Student: The target is a MerR family transcriptional regulator from Lactobacillales, possibly just one domain of it. What is its binding site like?

Tutor: It is a largely helical surface where hydrophobic side chains lie between charged ones. All structures and binding outcomes discussed here are computed predictions, not measurements.

Student: The target sequence is: MKEKEFRRNMAVFPIGSVMKLTDLSARQIRYYEDQELIKPDRNEGNRRMYSLNDMDRLLEIKDYISEGYNIAAIKKNMLNVRRSPRKP

The starting minibinder, of 71 residues, is: LEEQLRAIRKKIRIWTEFLFKLIAMKKEAEGDKDESADLAYEIRFMALAIKDLKEEYKEVFKELEEALANQ

The two are predicted to dock like this:
């Protein structure tokens, strides 16, 4: 069933929750949105709403930054990194 | 499969921490009915998502067991 995937993509979290859960500022979150690393939806009065998948991607971004990656490398890894043949 | 299991387990841990944070946030939002209602919905949604992850973990674990048994 695809109900699990649908739930993960439902935009239910306002930015205030996302900020507190991920420990990111609104400026950082909007910056990552501008980089197309996340794509929030607009709901209930045209406000930005975020999904679980959006928060997962924000945490992945934080992990990459903690490992020393710059934003260009992060975009490359998160946009289309698994097109290459798998390495043992 | 093993890498997939590891990723799922990490996500369960992280999302469980999110759930506890949301519960604490709801307690602090008692004076704001709109925020409290939003948080109640978020809490229920997160709990269901964690349940889905645990089911996914079991499914992937079963696939690993079957793959090993066929060797």
């Amino acid at each position: 069933m695809k109900e699990k995937e649908f739930r993960r993509n439902m935009a239910v979290f306002p930015i205030g929750s996302v900020m507190k859960l991920t420990d990111l500022s609104a400026r950082q979150i909007r910056y990552y949105e501008d980089q197309e690393l996340i794509k929030p939806d607009r709901n209930e009065g045209n406000r930005r709403m975020y999904s679980l998948n959006d928060m997962d991607r924000l945490l992945e971004i934080k992990d990459y930054i903690s490992e020393g990656y710059n934003i260009a490398a992060i975009k490359k890894n998160m946009l289309n990194v698994r097109r290459s043949p798998r390495k043992p | 499969l093993e890498e997939q299991l590891r990723a799922i387990r990490k996500k369960i841990r992280i999302w469980t921490e999110f759930l506890f944070k949301l519960i604490a946030m709801k307690k602090e939002a008692e004076g704001d009915k709109d925020e409290s209602a939003d948080l109640a919905y978020e809490i229920r949604f997160m709990a269901l998502a964690i349940k889905d992850l645990k089911e996914e973990y079991k499914e992937v674990f079963k696939e690993l067991e079957e793959a090993l048994a066929n060797q």

Each round mutates the best binder so far, called the reference. What do Leu39Ala, Leu53Phe and Glu55Leu do?

Tutor: The original residues, on binder helix 2, only graze target Ser17, Arg8 and Lys4, respectively. The mutations are predicted to weaken binding. Phe53 rests against target Arg8, but Ala39 and Leu55 make no lasting contact, and binder Trp15 loses its hydrogen bond to target Asp56, which may outweigh the new packing.

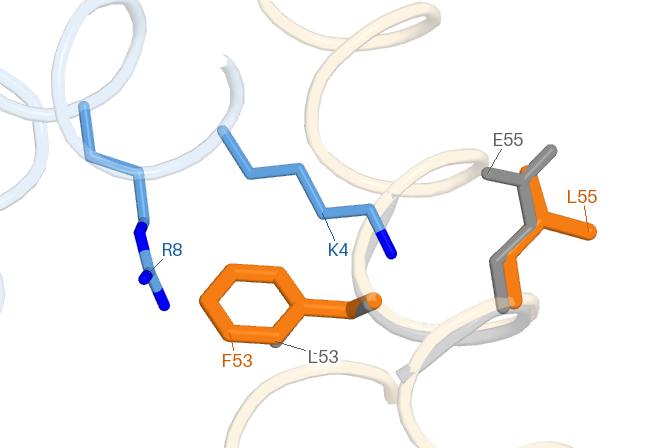
Leu53Phe and Glu55Leu near target Lys4 and Arg8, with old side chains gray, new ones orange and target residues blue. Each close-up shows one of several predicted models, with close polar atoms joined by dashes; a bond that most other predictions lack is treated as absent in the text.

Student: What about Glu42Trp, Phe45Tyr and Leu48Asp, also on helix 2?

Tutor: Glu42 touches target Phe13 and hydrogen-bonds to Ser17. Phe45 lies against target Arg7, Met10, Val12, Phe13 and Leu52, and Leu48 against Arg7. This variant is inferior by the score. Trp42 and Tyr45 hydrogen-bond to the target backbone at Val12 and Arg7, but the Ser17 bond disappears, Asp48 hardly reaches Arg7, and binder Met46 leaves target Phe13. Those losses probably exceed the gains.

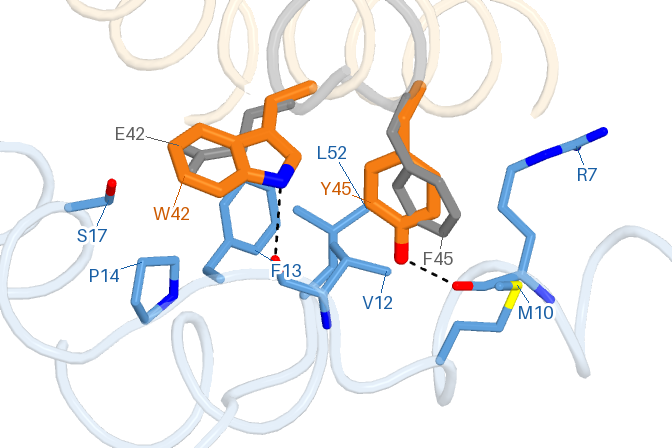
Phe45Tyr and Glu42Trp with target Arg7, Val12, Phe13 and Ser17.

Student: And Phe18Ala, Leu22Met and Leu39Tyr?

Tutor: On helix 1, Phe18 covers target Leu21, Met55 and Leu59, and Leu22 also meets Leu21. Leu39 skims target Ser17. Predicted binding weakens. Met22 adds target Phe13, but Tyr39 stays marginal and Ala18 scarcely reaches Leu21. Other contacts shift, and the hydrogen bond to target Asp56 goes. Removing the ring likely leaves a hydrophobic patch poorly covered.

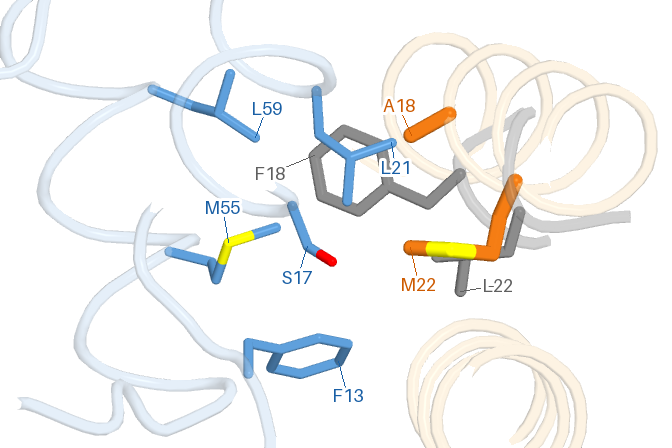
Leu22Met and Phe18Ala with target Phe13, Leu21, Met55 and Leu59.

Student: How do Leu22Val, Ala49Asp and Glu56Lys fare?

Tutor: Leu22 contacts target Leu21, Ala49 lightly touches target Arg7 and Leu52, and Glu56 forms a salt bridge with target Arg8. The result is far inferior by the score. The binder cannot be placed reliably, so its new contacts are unknown. A carboxylate beside hydrophobic Leu52, or a lysine facing positive Arg8, could be responsible.

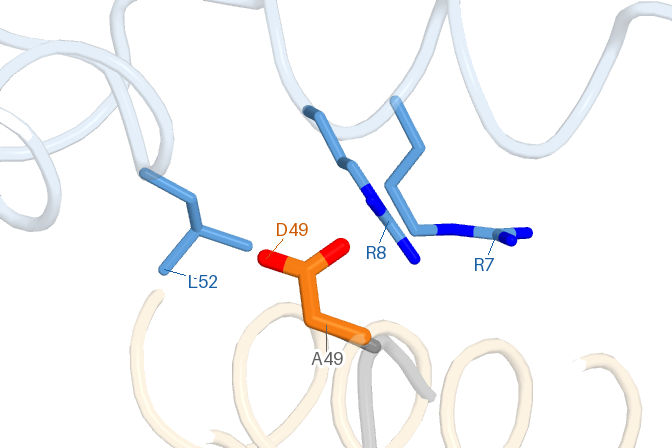
Ala49Asp, superimposed on the reference pose, near target Arg7, Arg8 and Leu52.

Student: What happens with Lys11Arg, Glu42Gln and Phe45His?

Tutor: Lys11, on helix 1, pairs with target Asp56 near Arg8. Glu42 bonds to target Ser17, and Phe45 sits against target Arg7, Leu52 and the loop carrying Phe13. This set is predicted to strengthen binding and becomes the reference. Arg11 and Gln42 preserve the salt bridge and hydrogen bond. His45 gives up Leu52 but keeps the loop and bonds to the Arg7 backbone. A compact polar ring may suit that spot, though no mutation can be credited alone.

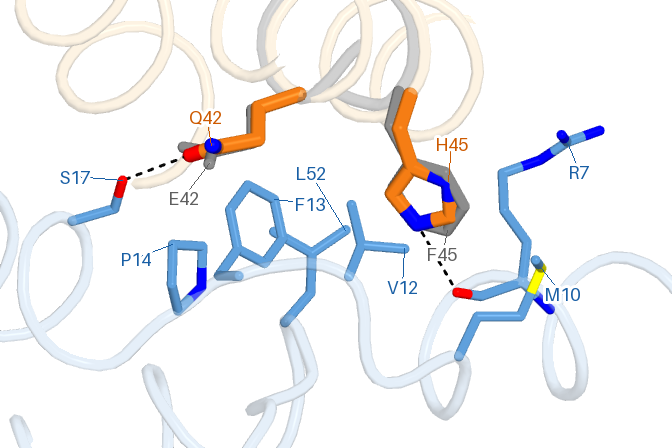
Phe45His and Glu42Gln with target Arg7, Met10, Phe13 and Ser17.

Student: From there, what do Glu3Lys, Asp52Phe and Glu55Arg do?

Tutor: Glu3 has no stable partner, while Asp52 and Glu55 form salt bridges with target Arg7 and Lys4. Predicted binding is about the same, so the reference stays. Phe52 leans on Arg7, and Lys3 and Arg55 hold no contact. These bridges may be worth little, as is common where water competes for the charges.

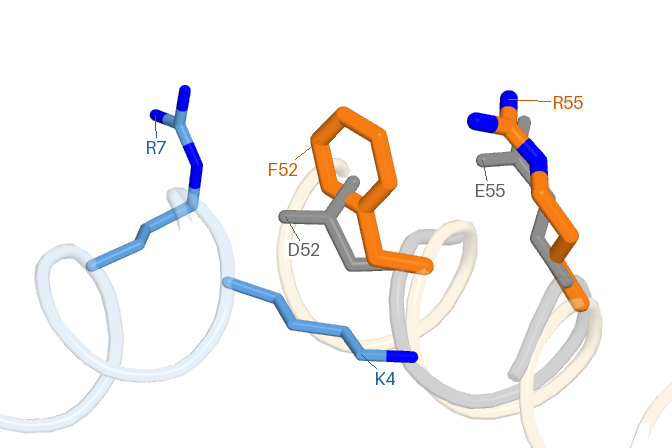
Asp52Phe and Glu55Arg beside target Lys4 and Arg7.

Student: What about Arg11Lys, Phe18Tyr and Glu59Arg?

Tutor: Arg11 pairs with target Asp56, Phe18 covers the hydrophobic patch, and Glu59 on helix 2 pairs with target Lys4. By the score, this is roughly a tie. Lys11 keeps its bridge, and Tyr18 retains target Leu21 and Met55 while binder Ile14 picks up Leu59. Arg59 now faces a like charge, apparently at little cost.

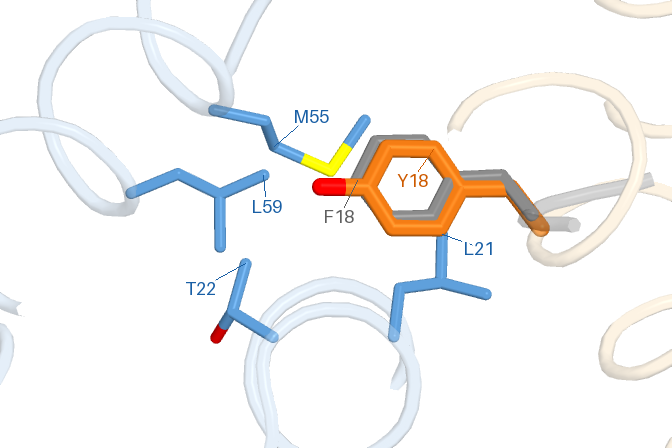
Phe18Tyr with target Leu21, Thr22, Met55 and Leu59.

Student: And Arg11Lys with Glu3Gln and Glu59Gln?

Tutor: Again, Arg11 and Glu59 bridge to target Asp56 and Lys4, and Glu3 is free. Predicted binding is essentially unchanged, and nothing is carried forward. Lys11 holds Asp56, while neither glutamine engages the target. This suggests that either positive residue serves at 11 and that the Glu59 bridge is dispensable.

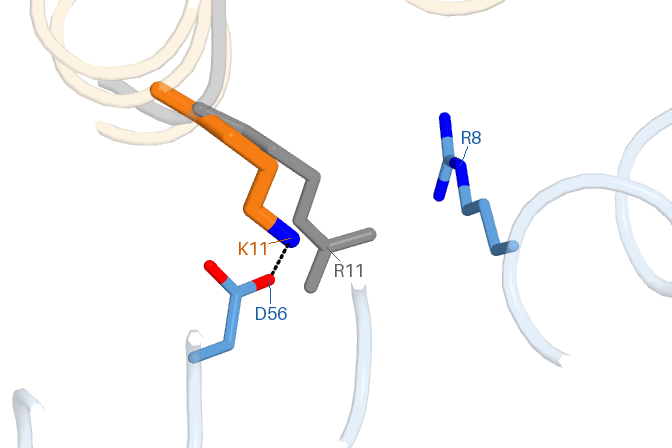
Arg11Lys beside target Arg8 and Asp56.

Student: What comes of Trp15Tyr and Phe18Trp on helix 1?

Tutor: Trp15 lies against target Arg8, Leu52 and Asp56, hydrogen-bonding to the last, and Phe18 against target Leu21, Met55 and Leu59. The pair is superior by the score and becomes the reference. Tyr15 drops Arg8 but keeps the rest. Trp18 covers the same patch and bonds to the Leu21 backbone, as binder Lys21 stops doing so. Binder Ile14 and His45 gain target Leu59 and Leu52, respectively. Tryptophan's broad ring and hydrogen-bond donor plausibly help, though Tyr15 may contribute too.

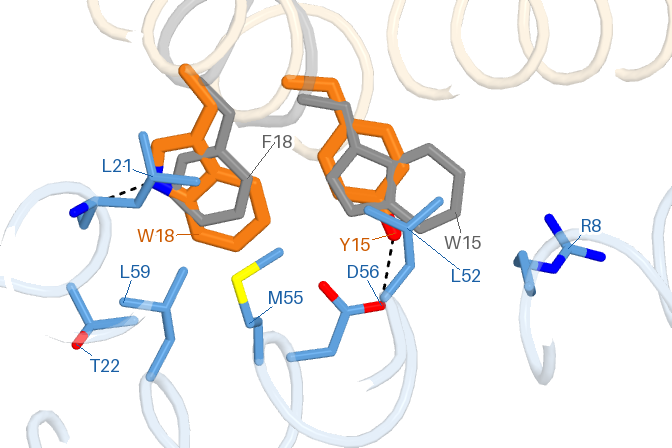
Phe18Trp and Trp15Tyr with target Leu21, Leu52, Met55, Asp56 and Leu59.

Student: How about Asp52Ser and Glu55Phe?

Tutor: Asp52 touches target Lys4 and bridges to Arg7, while Glu55 bridges to Lys4. The variant is about level with the reference by the score. Ser52 only brushes the target, Phe55 finds no partner, and binder Glu59 also loses its bridge. Once more, these charge pairs seem to add little.

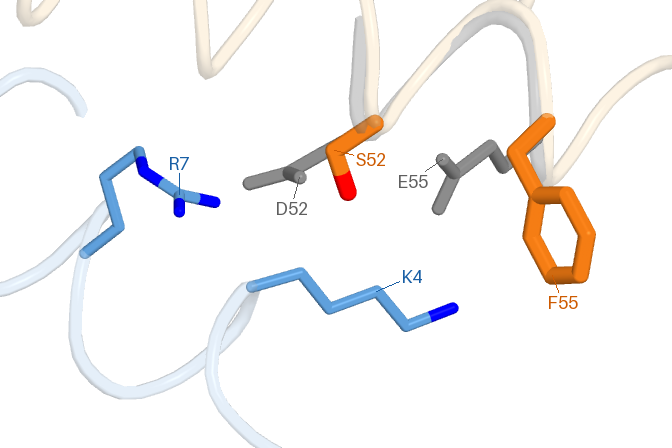
Asp52Ser and Glu55Phe near target Lys4 and Arg7.

Student: What do Tyr41Gln, Met46Phe and Ala49Leu do on helix 2?

Tutor: Tyr41 rests on target Val12, Met46 on target Phe13 and Leu52, and Ala49 just reaches target Arg7 and Leu52. They are predicted to weaken binding greatly. Gln41 loses Val12, Phe46 keeps both partners, and Leu49 presses on target Arg7, Arg8 and Leu52, while binder His45 loses Leu52. Extra bulk may crowd this area, and the missing tyrosine may also matter.

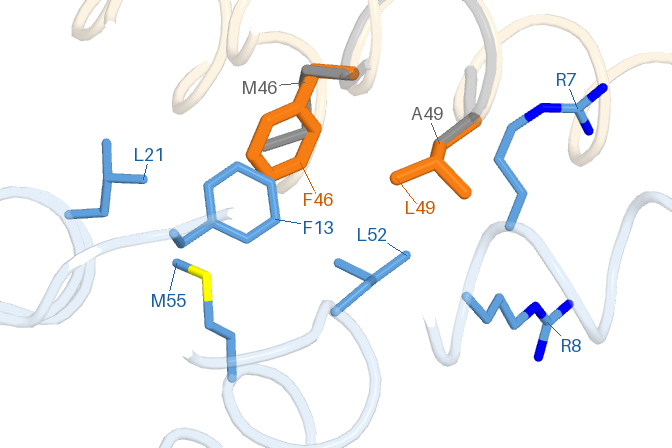
Met46Phe and Ala49Leu with target Arg7, Arg8, Phe13 and Leu52.

Student: And Met46Phe with Lys10Asn and Trp18His?

Tutor: Met46 meets target Phe13 and Leu52, Lys10 grazes target Asp63, and Trp18 spans the hydrophobic patch. By the score, this design is far inferior. Phe46 adds target Leu21 and Met55, but His18 keeps only Leu21, without the hydrogen bond. Asn10 has no partner, and binder Ile14 leaves target Leu59. Losing tryptophan is a likely cause, although Phe46 appears in this large drop and the previous one.

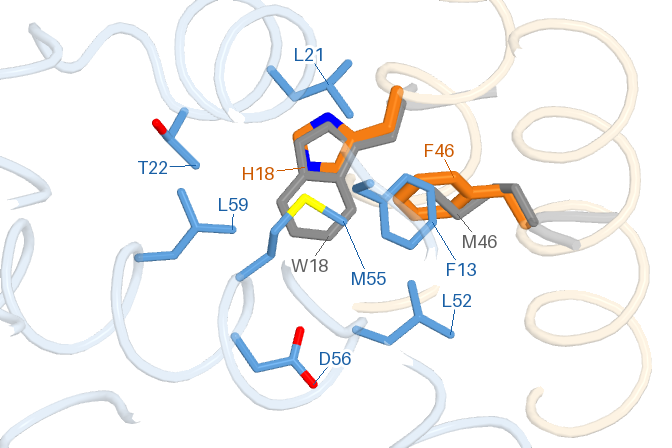
Met46Phe and Trp18His with target Phe13, Leu21, Leu52, Met55 and Leu59.

Student: What about Arg11Lys, Met46His and Glu56Asp?

Tutor: Arg11 pairs with target Asp56, Met46 sits on target Phe13 and Leu52, and binder Glu56 here skims target Lys4. Binding is predicted to weaken. Lys11 keeps its bridge and the new aspartate gains one to Lys4, as binder Glu59 loses its own. His46 hardly reaches either partner, and binder Tyr15 packs less against the target. Since lysine at 11 seems tolerated, a polar ring replacing flexible, hydrophobic methionine is the likelier problem.

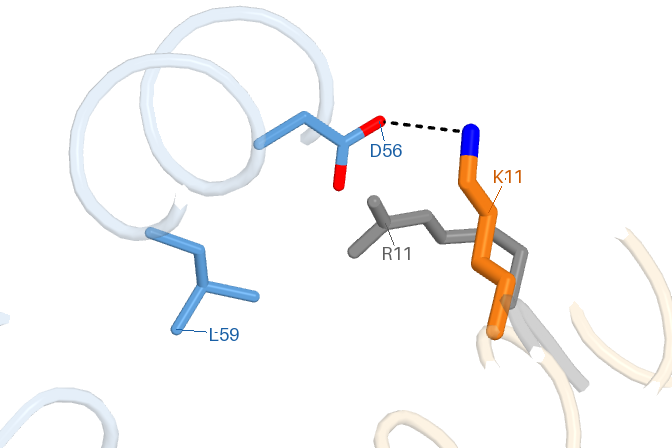
Arg11Lys with target Asp56 and Leu59.

Student: How do Gln42Leu and Asp52Ser compare?

Tutor: Gln42 touches target Phe13 and bonds to Ser17, and Asp52 bridges to target Arg7. Predicted binding hardly moves, and the reference stands. Both polar links go, but Leu42 lies against target Val12 and Phe13, and binder Lys10 gains a bridge to target Asp63. These gains may offset the losses.

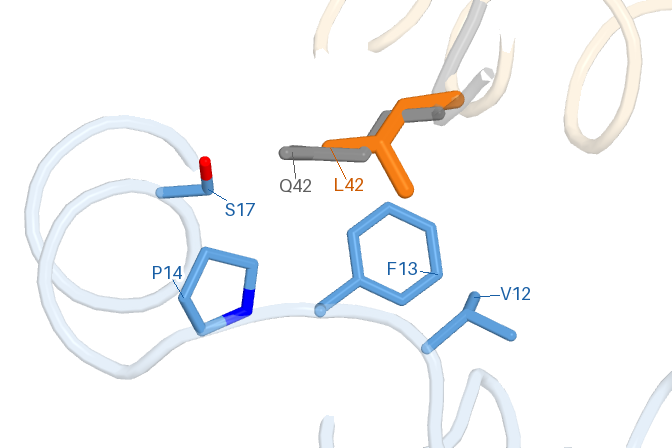
Gln42Leu with target Val12, Phe13, Pro14 and Ser17.

Student: What happens with Asp38Ser, Leu48Gln and Ala49Asn?

Tutor: On helix 2, Asp38 grazes target Arg47, Leu48 lies along target Arg7, and Ala49 lightly touches Arg7 and Leu52. The round is predicted to strengthen binding, giving a new reference. Ser38 brushes target Pro14, Gln48 keeps Arg7, and Asn49 settles against Leu52. Asparagine may fill a small gap, and glutamine may suit a charged neighbor, but their effects are not separated.

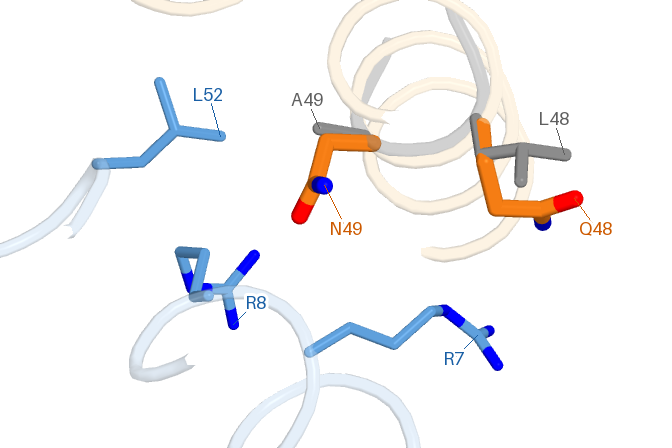
Ala49Asn and Leu48Gln with target Arg7, Arg8 and Leu52.

Student: And Tyr15Ala, Asn49Gly and Tyr57Trp?

Tutor: Tyr15 and Asn49 both contact target Leu52, Tyr15 also bonds to target Asp56, and Tyr57 has no lasting contact. The variant comes out inferior by the score. Ala15 and Trp57 do not engage the target, Gly49 scarcely reaches Leu52, and binder Trp18 loses that residue too. Uncovering Leu52 and breaking the hydrogen bond probably explain the decline.

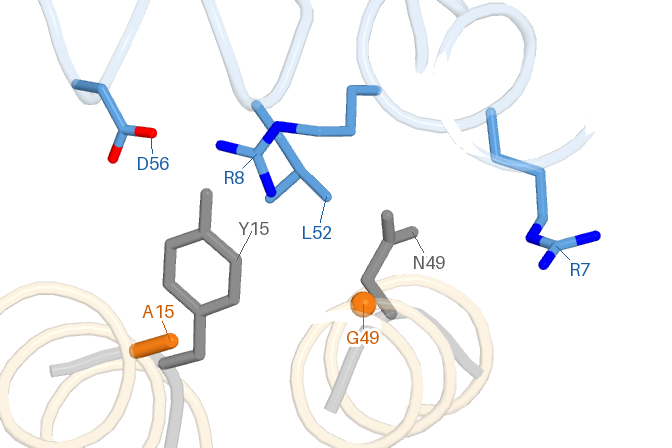
Tyr15Ala and Asn49Gly with target Arg7, Arg8, Leu52 and Asp56.

Student: Which design is best overall?

Tutor: The one carrying Lys11Arg, Trp15Tyr, Phe18Trp, Asp38Ser, Glu42Gln, Phe45His, Leu48Gln and Ala49Asn. It is far superior to the start by the score, and its interface is predicted with confidence. Its sequence is: LEEQLRAIRKRIRIYTEWLFKLIAMKKEAEGDKDESASLAYQIRHMAQNIKDLKEEYKEVFKELEEALANQ

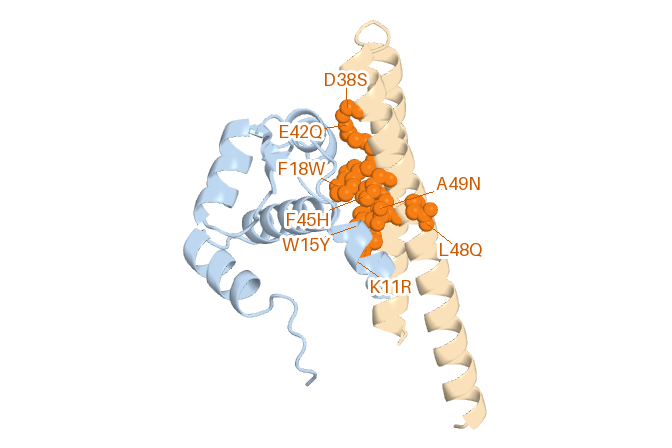
The final complex, with the target pale blue, the binder pale orange and side chains that differ from the start as orange spheres.

Student: So what does this target want from a binder?

Tutor: The mutations come in groups, so the lessons are inferences. On helix 1, the predictions favor a large aromatic at 18, with tryptophan covering target Leu21, Met55 and Leu59 and bonding to the backbone. They also favor an aromatic hydrogen-bond donor at 15, over target Leu52 and Asp56, with arginine or lysine at 11 pairing with that aspartate.

On helix 2, they favor histidine at 45 against target Arg7 and the neighboring loop, methionine at 46 on target Phe13 and Leu52, and amides at 48 and 49. Position 42 accepts glutamine or leucine, and Tyr41 seems worth keeping. The salt bridges from binder positions 52, 55 and 59 look optional.

The predictions argue against shrinking 15 or 18, putting a ring at 46, or placing aspartate or leucine at 49. Extra contacts alone do not ensure stronger predicted binding, and a close fit over the target's hydrophobic center appears to matter most.